The target is a DUF3060 domain-containing protein from an unclassified Mycobacterium: MNWSIPCRAVAAGAIAIAFTSAPTGLAKNGDTHVTGEGVEQTVDCNGATLLVDGTRNVVNALGTCWAISVMGSGHTVVADNVIHDITVYGSNESVFFKNGDPVVWDRGRELGMTNRVSHVGS

The starting binder is a nanobody (VHH): EVQLVESGGGLVQPGGSLRLSCAASGFISDYDLMSWVRQAPGKGLEWVSYIFQPRGIINYADSVKGRFTISRDNSKNTLYLQMNSLRAEDTASYYCARVPSDPYEPSVWGQGTLVTVSS

Folding the sequences together gives this model.
Amino acid sequence: MNWSIPCRAVAAGAIAIAFTSAPTGLAKNGDTHVTGEGVEQTVDCNGATLLVDGTRNVVNALGTCWAISVMGSGHTVVADNVIHDITVYGSNESVFFKNGDPVVWDRGRELGMTNRVSHVGS
Amino acid sequence: EVQLVESGGGLVQPGGSLRLSCAASGFISDYDLMSWVRQAPGKGLEWVSYIFQPRGIINYADSVKGRFTISRDNSKNTLYLQMNSLRAEDTASYYCARVPSDPYEPSVWGQGTLVTVSS
């Protein structure tokens, strides 16, 4: 494993600054940000990262996602293809992916929350 | 290396209030997820609340919604949990936790502070 991703590089706040976008939809650097409460959206990851926050959103992620990060609570994400990783931080998140072999980090479980990430038939 | 120290626990009567603090040593990014987790005597971990400031995300377990409030003061590098209308079932050790934005960096836990709600 290449441990060349130091906290400073990831915390290179520039990525997180892009995150301060209030509007839902595409991030400036190619990432797609979905936020809202109880909204159903269909998005195309276009090879980038899907970031989901807010509450109770249903996201249909078409195409290829590099990564998926799910924050907030009660989200359902259905993805066509995920390449690198799926990270869930929240509670009662459900992420279903049809293709790919991503690394799954259930960070919510580290905090006693329940989440589900499942590979489902394509 | 980040260390977390909780304080503010103690004995309180039902219906009372307590404010827990979690002081961090070392750098805590605005983009770290900060959380409160509790463990009642002889039971498993129960998530209480978390805050992720960049998107205004705050969530609570159903058991505490409307009674507990999480907040974070970045200038003091401190996380808070205001607990109102306390009940006997809130008796637990309360832990502060930090989930780094870097998925390869492990989460950090404090040592906990005991809250006892008893008449």
């Amino acid at each position: 494993m290449n441990w060349s991703i130091p906290c400073r590089a990831v915390a290179a706040g520039a990525i997180a600054i892009a995150f301060t976008s209030a509007p839902t939809g595409l991030a400036k650097n190619g990432d797609t940000h979905v936020t809202g409460e109880g909204v159903e959206q269909t998005v195309d990851c276009n090879g980038a990262t899907l970031l989901v926050d807010g509450t109770r959103n249903v996201v249909n992620a078409l195409g290829t996602c590099w990564a998926i990060s799910v924050m907030g609570s009660g989200h359902t994400v259905v993805a066509d293809n995920v390449i690198h990783d799926i990270t869930v931080y929240g509670s009662n998140e459900s992420v279903f992916f049809k293709n790919g072999d991503p690394v799954v980090w259930d960070r919510g479980r580290e905090l006693g929350m329940t989440n589900r990430v499942s590979h489902v038939g394509s | 290396e980040v260390q977390l120290v909780e304080s503010g626990g103690g004995l309180v009567q039902p219906g009372g209030s307590l404010r827990l603090s979690c002081a961090a040593s070392g750098f805590i990014s605005d983009y770290d997820l900060m959380s409160w987790v509790r463990q009642a005597p002889g039971k498993g971990l129960e998530w209480v609340s978390y805050i992720f400031q960049p998107r205004g995300i705050i969530n609570y377990a159903d058991s505490v919604k409307g009674r507990f409030t999480i907040s974070r003061d970045n200038s003091k590098n401190t996380l808070y949990l205001q607990m109102n209308s306390l009940r006997a079932e809130d008796t637990a050790s309360y832990y502060c936790a930090r989930v780094p934005s870097d998925p390869y960096e492990p989460s950090v836990w404090g040592q906990g502070t005991l809250v006892t709600v008893s008449s």

Residues are numbered sequentially along each chain, not by an antibody scheme. On one side of the site, the target's strands and loops present H33, L51, D53, G54, M71, G72 and Y89. On the other, a helix carries R107, E110 and L111, flanked by W105 and M113. The binder's CDR2 faces the first region, while CDR3 and several framework residues meet the second.

All structures and binding effects here are predictions, and they may be mistaken. Each candidate is made from the incumbent, the best design so far, and compared with it.

## Candidate 1: positions 33 and 107

The mutations are L to I at position 33, in CDR1, and S to G at position 107, in CDR3. The leucine rests against target Y89, and the serine hydrogen-bonds to target R107 and E110. The candidate ranks lower. It has no reliable pose, so its contacts cannot be read, and neither mutation can be blamed alone.

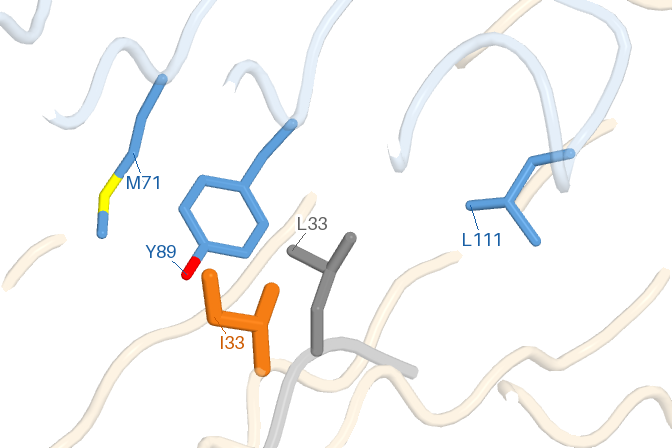
L to I at position 33 beside target M71, Y89 and L111, with the old side chain gray, the new one orange and target residues blue. In every panel, a dashed line is a polar contact in that particular model; the text counts only contacts that most of the models share.

## Candidate 2: position 52

F to N at position 52 replaces a CDR2 ring that lies against target M71. The result is a predicted loss. The new pose is uncertain, but a small polar amide is plausibly a poorer partner for methionine than an aromatic face.

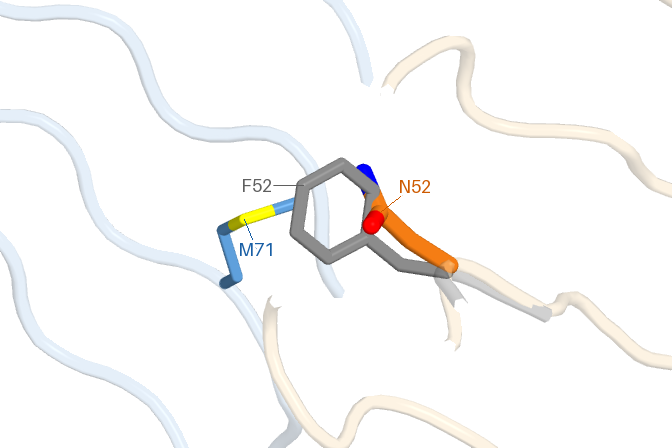
F to N at position 52 near target M71, with the variant laid onto the earlier pose.

## Candidate 3: positions 55 and 59

CDR2 receives R to K at position 55 and N to G at position 59. The arginine hydrogen-bonds to target H33 and touches L51, while the asparagine touches target G72. This candidate comes out ahead in the prediction, and both mutations carry forward.

The lysine keeps only the L51 contact, and the glycine has no lasting partner. In a shifted pose, binder L33 reaches target M71 and binder W47 reaches target G72 and S73, although binder V37 leaves target L111 and binder S107 loses its bond to target R107. Removing a side chain may let the binder settle differently.

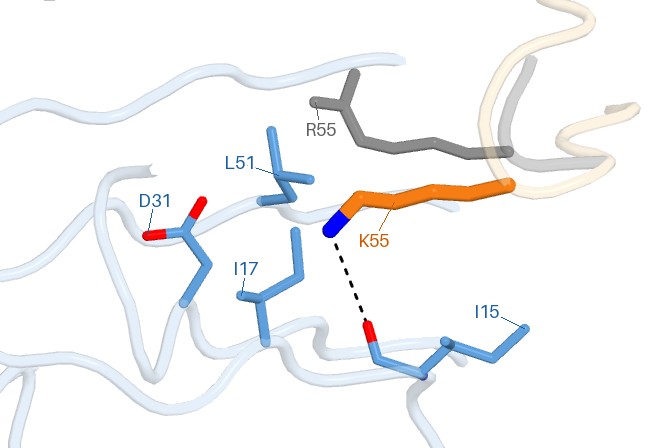
R to K at position 55 near target D31 and L51, with the old binder laid onto the new pose.

## Candidate 4: position 59

G to N at position 59 puts asparagine back where glycine makes no steady contact. It ranks lower. The asparagine hydrogen-bonds to target D53, but the pose moves, and binder W47, K55 and A97 lose target S73, L51 and L111, respectively. In this setting, the new bond apparently does not repay the lost packing.

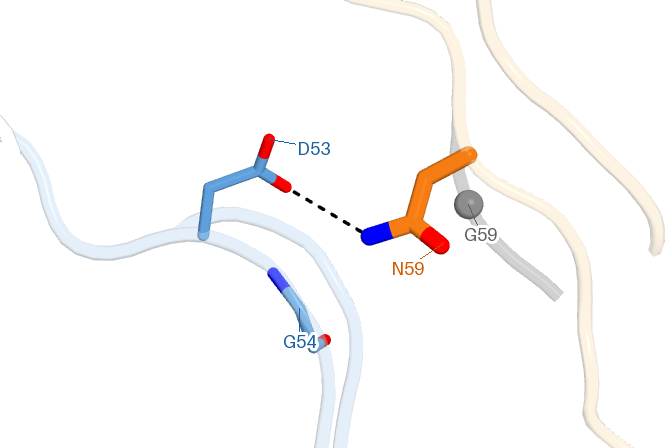
G to N at position 59 beside target D53 and G54.

## Candidate 5: positions 102 and 107

In CDR3, D to Q at position 102 accompanies S to M at position 107. The aspartate only grazes target R107, whereas the serine holds target E110 through backbone and side-chain hydrogen bonds. The pair comes out behind in the prediction.

The glutamine remains peripheral. The methionine lies against target R107, E110 and L111 without hydrogen bonding, and as the pose shifts, binder A97 loses target L111 and binder P100 loses its backbone bond to target R107. Trading polar bonds for bulk is a likely cost, though the mutations are not separated.

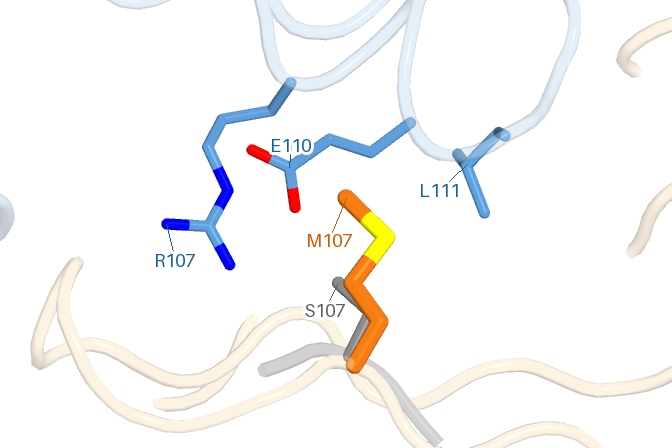
S to M at position 107 near target R107, E110 and L111, with the old binder laid onto the new pose.

## Candidate 6: position 50

Y to H at position 50 alters a CDR2 ring that sits against target M71 and G72. This is a predicted gain, and H50 joins the incumbent. The histidine keeps M71 and hydrogen-bonds to target D53, while binder K55 and I57 let go of target L51 and D53, respectively. A smaller ring with polar nitrogens may suit a spot where a methionine neighbors an acid and a loop backbone.

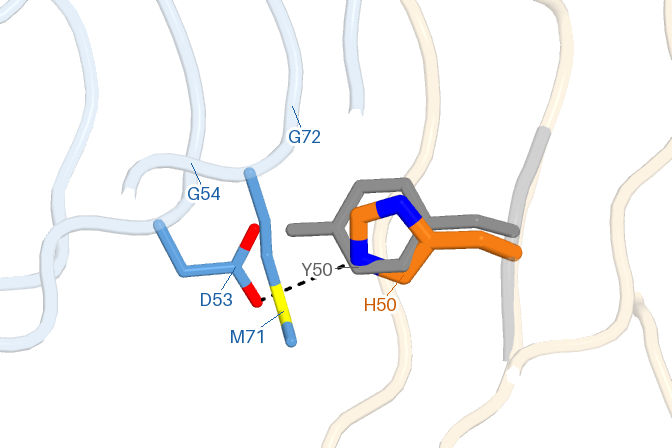
Y to H at position 50 among target D53, G54, M71 and G72.

## Candidate 7: position 107

S to V at position 107 removes the hydroxyl that bonds to target E110. The candidate ranks lower. In a shifted pose, valine touches target E110 and L111 but makes no hydrogen bonds to them. Because this mutation comes alone, it is more direct evidence that the glutamate prefers a donor to nonpolar contact.

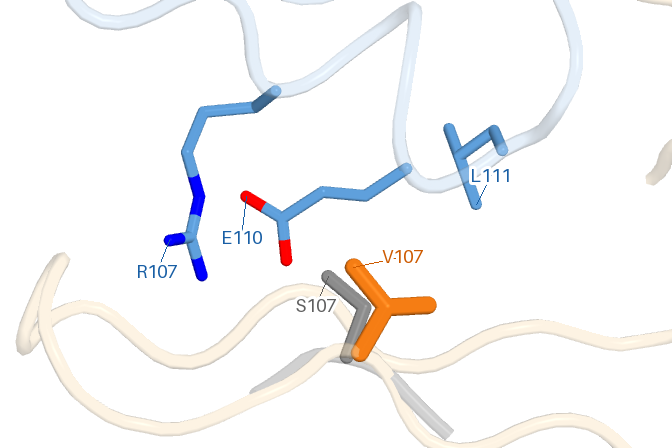
S to V at position 107 near target R107, E110 and L111, with the old binder laid onto the new pose.

## Candidate 8: position 105

E to L at position 105 changes a CDR3 residue whose backbone hydrogen-bonds to target R107. The ranking is essentially unchanged, and the incumbent stays. Leucine keeps that bond despite a shift in pose, probably because a main-chain interaction asks little of the side chain.

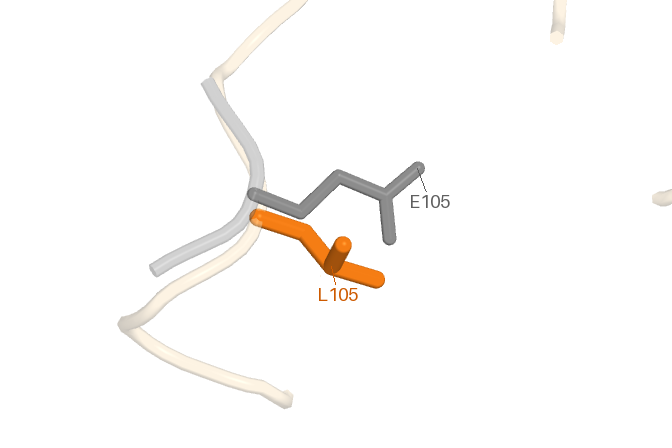
E to L at position 105, with no target residue near enough to draw.

## Candidate 9: positions 102 and 107

D to E at position 102 lengthens the acid that brushes target R107, and S to G at position 107 removes the side chain bonded to target E110. A large predicted loss follows.

The glutamate merely skims target S4, P6 and R107, and the glycine retains only the backbone bond to E110. The pose moves, separating binder H50 from its bond to target D53 and binder I57 from target H33. The missing hydroxyl is again a suspect, but position 102 may contribute.

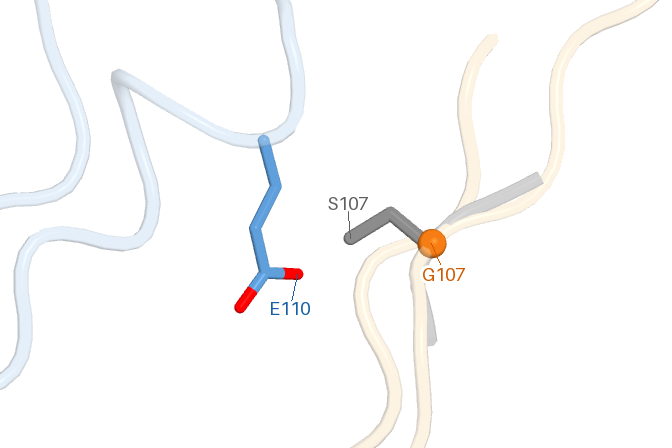
S to G at position 107 beside target E110, with the old binder laid onto the new pose.

## Candidate 10: position 55

K to V at position 55 replaces a lysine that has no persistent target contact in the incumbent. The candidate comes out behind in the prediction. Valine finds no steady partner either, so the contacts do not explain the result.

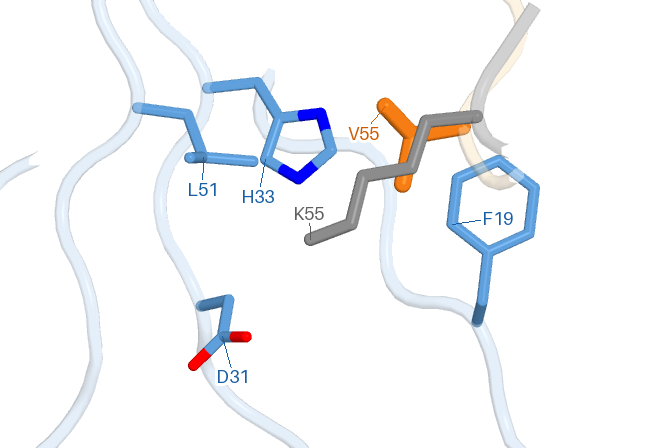
K to V at position 55 near target F19, D31, H33 and L51.

## Candidate 11: position 59

G to N at position 59 again replaces a glycine with no stable contact, now with histidine at binder position 50. The candidate ranks far higher and becomes the incumbent.

The asparagine hydrogen-bonds to the backbone of target G54 and rests on G72. As the pose shifts, binder H50 moves its hydrogen bond from target D53 to the G72 backbone, and binder V37 and I57 regain target L111 and D53, respectively. Binder L45 loses target G112, and binder D62 loses its bond to target T55.

This sequence differs from candidate 4 only at position 50, so the value of asparagine depends on that neighbor. Plausibly, the smaller histidine lets both side chains reach the backbone that the target's glycines leave exposed.

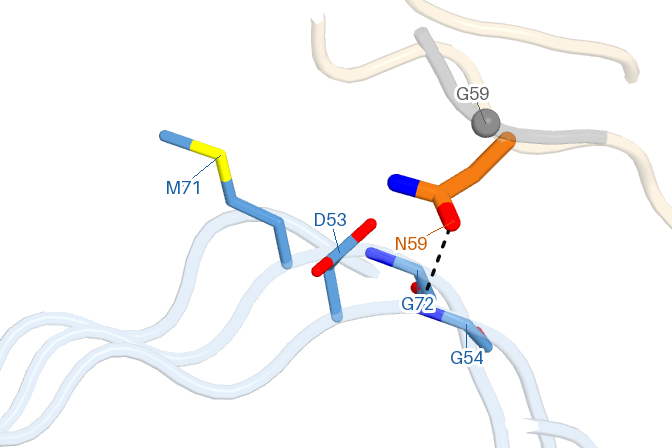
G to N at position 59 among target D53, G54, M71 and G72.

## Candidate 12: positions 59 and 102

N to Y at position 59 comes with D to W at position 102. The asparagine engages target G54 and G72, and the aspartate lightly touches target R107. The pair falls far behind in the prediction. No dependable pose emerges, so crowding by either large ring is only a guess.

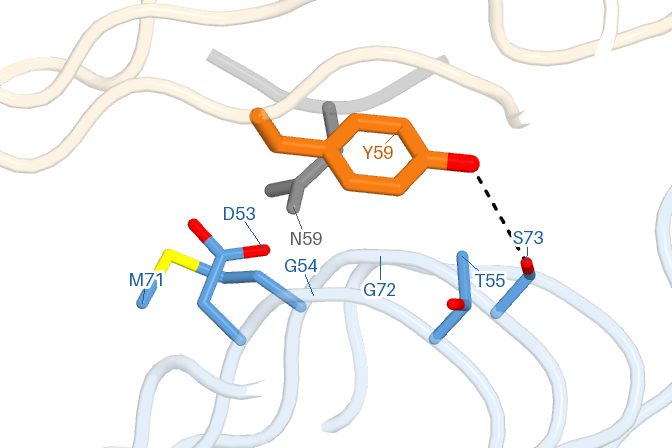
N to Y at position 59 near target D53, G54 and G72.

## Candidate 13: positions 57 and 59

Here I to S at position 57 is paired with N to Y at position 59. The CDR2 isoleucine spans target H33, L51, D53 and M71, and the asparagine bonds to the target G54 backbone. The candidate ranks far lower.

The serine scarcely reaches D53, and the tyrosine leans on D53 and G54 without a hydrogen bond. The pose shifts, and among other rearrangements, binder H50 swaps the target G72 backbone for D53. Lost nonpolar coverage and lost backbone bonds could each be responsible.

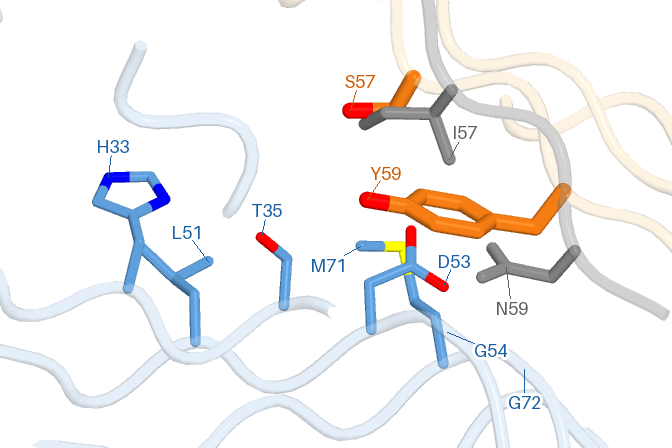
I to S at position 57 and N to Y at position 59 near target H33, L51, D53, G54 and M71.

## Candidate 14: positions 100 and 102

CDR3 takes P to F at position 100 and D to Q at position 102. The proline's backbone bonds to target R107, which the aspartate just brushes. The outcome is a predicted loss. Both contacts survive, but binder Y104 leaves target W105; binder D62 also moves away from the like charge of target E37. Proline's rigidity may help shape the loop, though this pair cannot establish that.

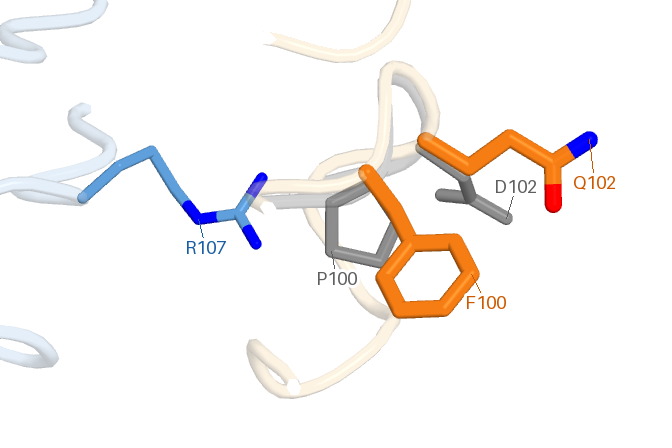
P to F at position 100 and D to Q at position 102 beside target R107.

## Candidate 15: position 35

S to Y at position 35 enlarges a CDR1 residue in marginal contact with target L111. The prediction puts it far behind. The tyrosine bonds to the backbone of target Y89 and touches Y89, L111 and M113, but the pose shifts and binder V37 and A97 both lose L111. The ring seems to gain its contacts by displacing an existing fit.

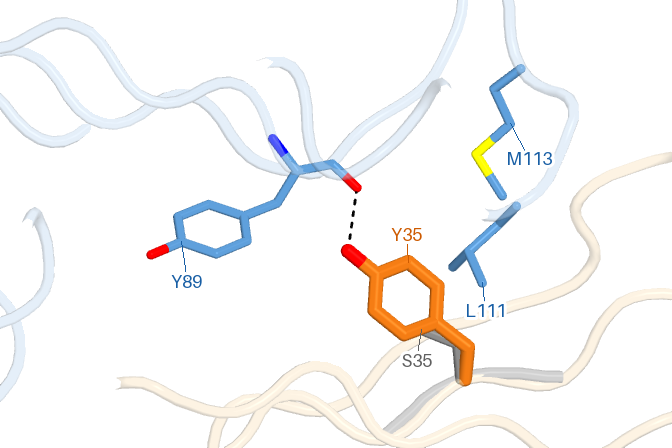
S to Y at position 35 near target Y89, L111 and M113, with the old binder laid onto the new pose.

## What the target wants

The best design is candidate 11: EVQLVESGGGLVQPGGSLRLSCAASGFISDYDLMSWVRQAPGKGLEWVSHIFQPKGIINYADSVKGRFTISRDNSKNTLYLQMNSLRAEDTASYYCARVPSDPYEPSVWGQGTLVTVSS

It ranks far higher than the start, and its interface is predicted with confidence. With position 59 back to asparagine, the net mutations are Y to H at position 50 and R to K at position 55.

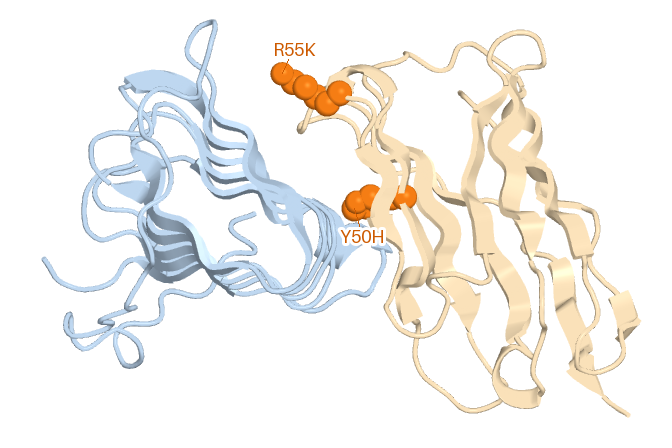
The final complex, with the target pale blue, the binder pale orange and side chains that differ from the start as orange spheres.

Against the target's strands and loops, the predictions favor compact hydrogen-bonding side chains: binder H50 and N59 together, reaching the backbone of target G72 and G54. Around them, hydrophobic binder L33, F52 and I57 cover target M71. Lysine is preferred to valine at position 55, for no evident reason.

At the helix, they favor binder V37, A97, V99 and W109 as a nonpolar cradle for target L111, and a small hydroxyl at binder position 107 for target E110. Binder P103 and Y104 lie against target W105. Binder positions 100 and 105 hold target R107 through their backbones, and position 105 tolerates leucine.

The predictions argue against a bulky ring at position 35, a small polar residue at 52 and replacing the serine at 107. Tyrosine at 59, serine at 57 and phenylalanine at 100 also look unfavorable, though they appear only alongside other mutations.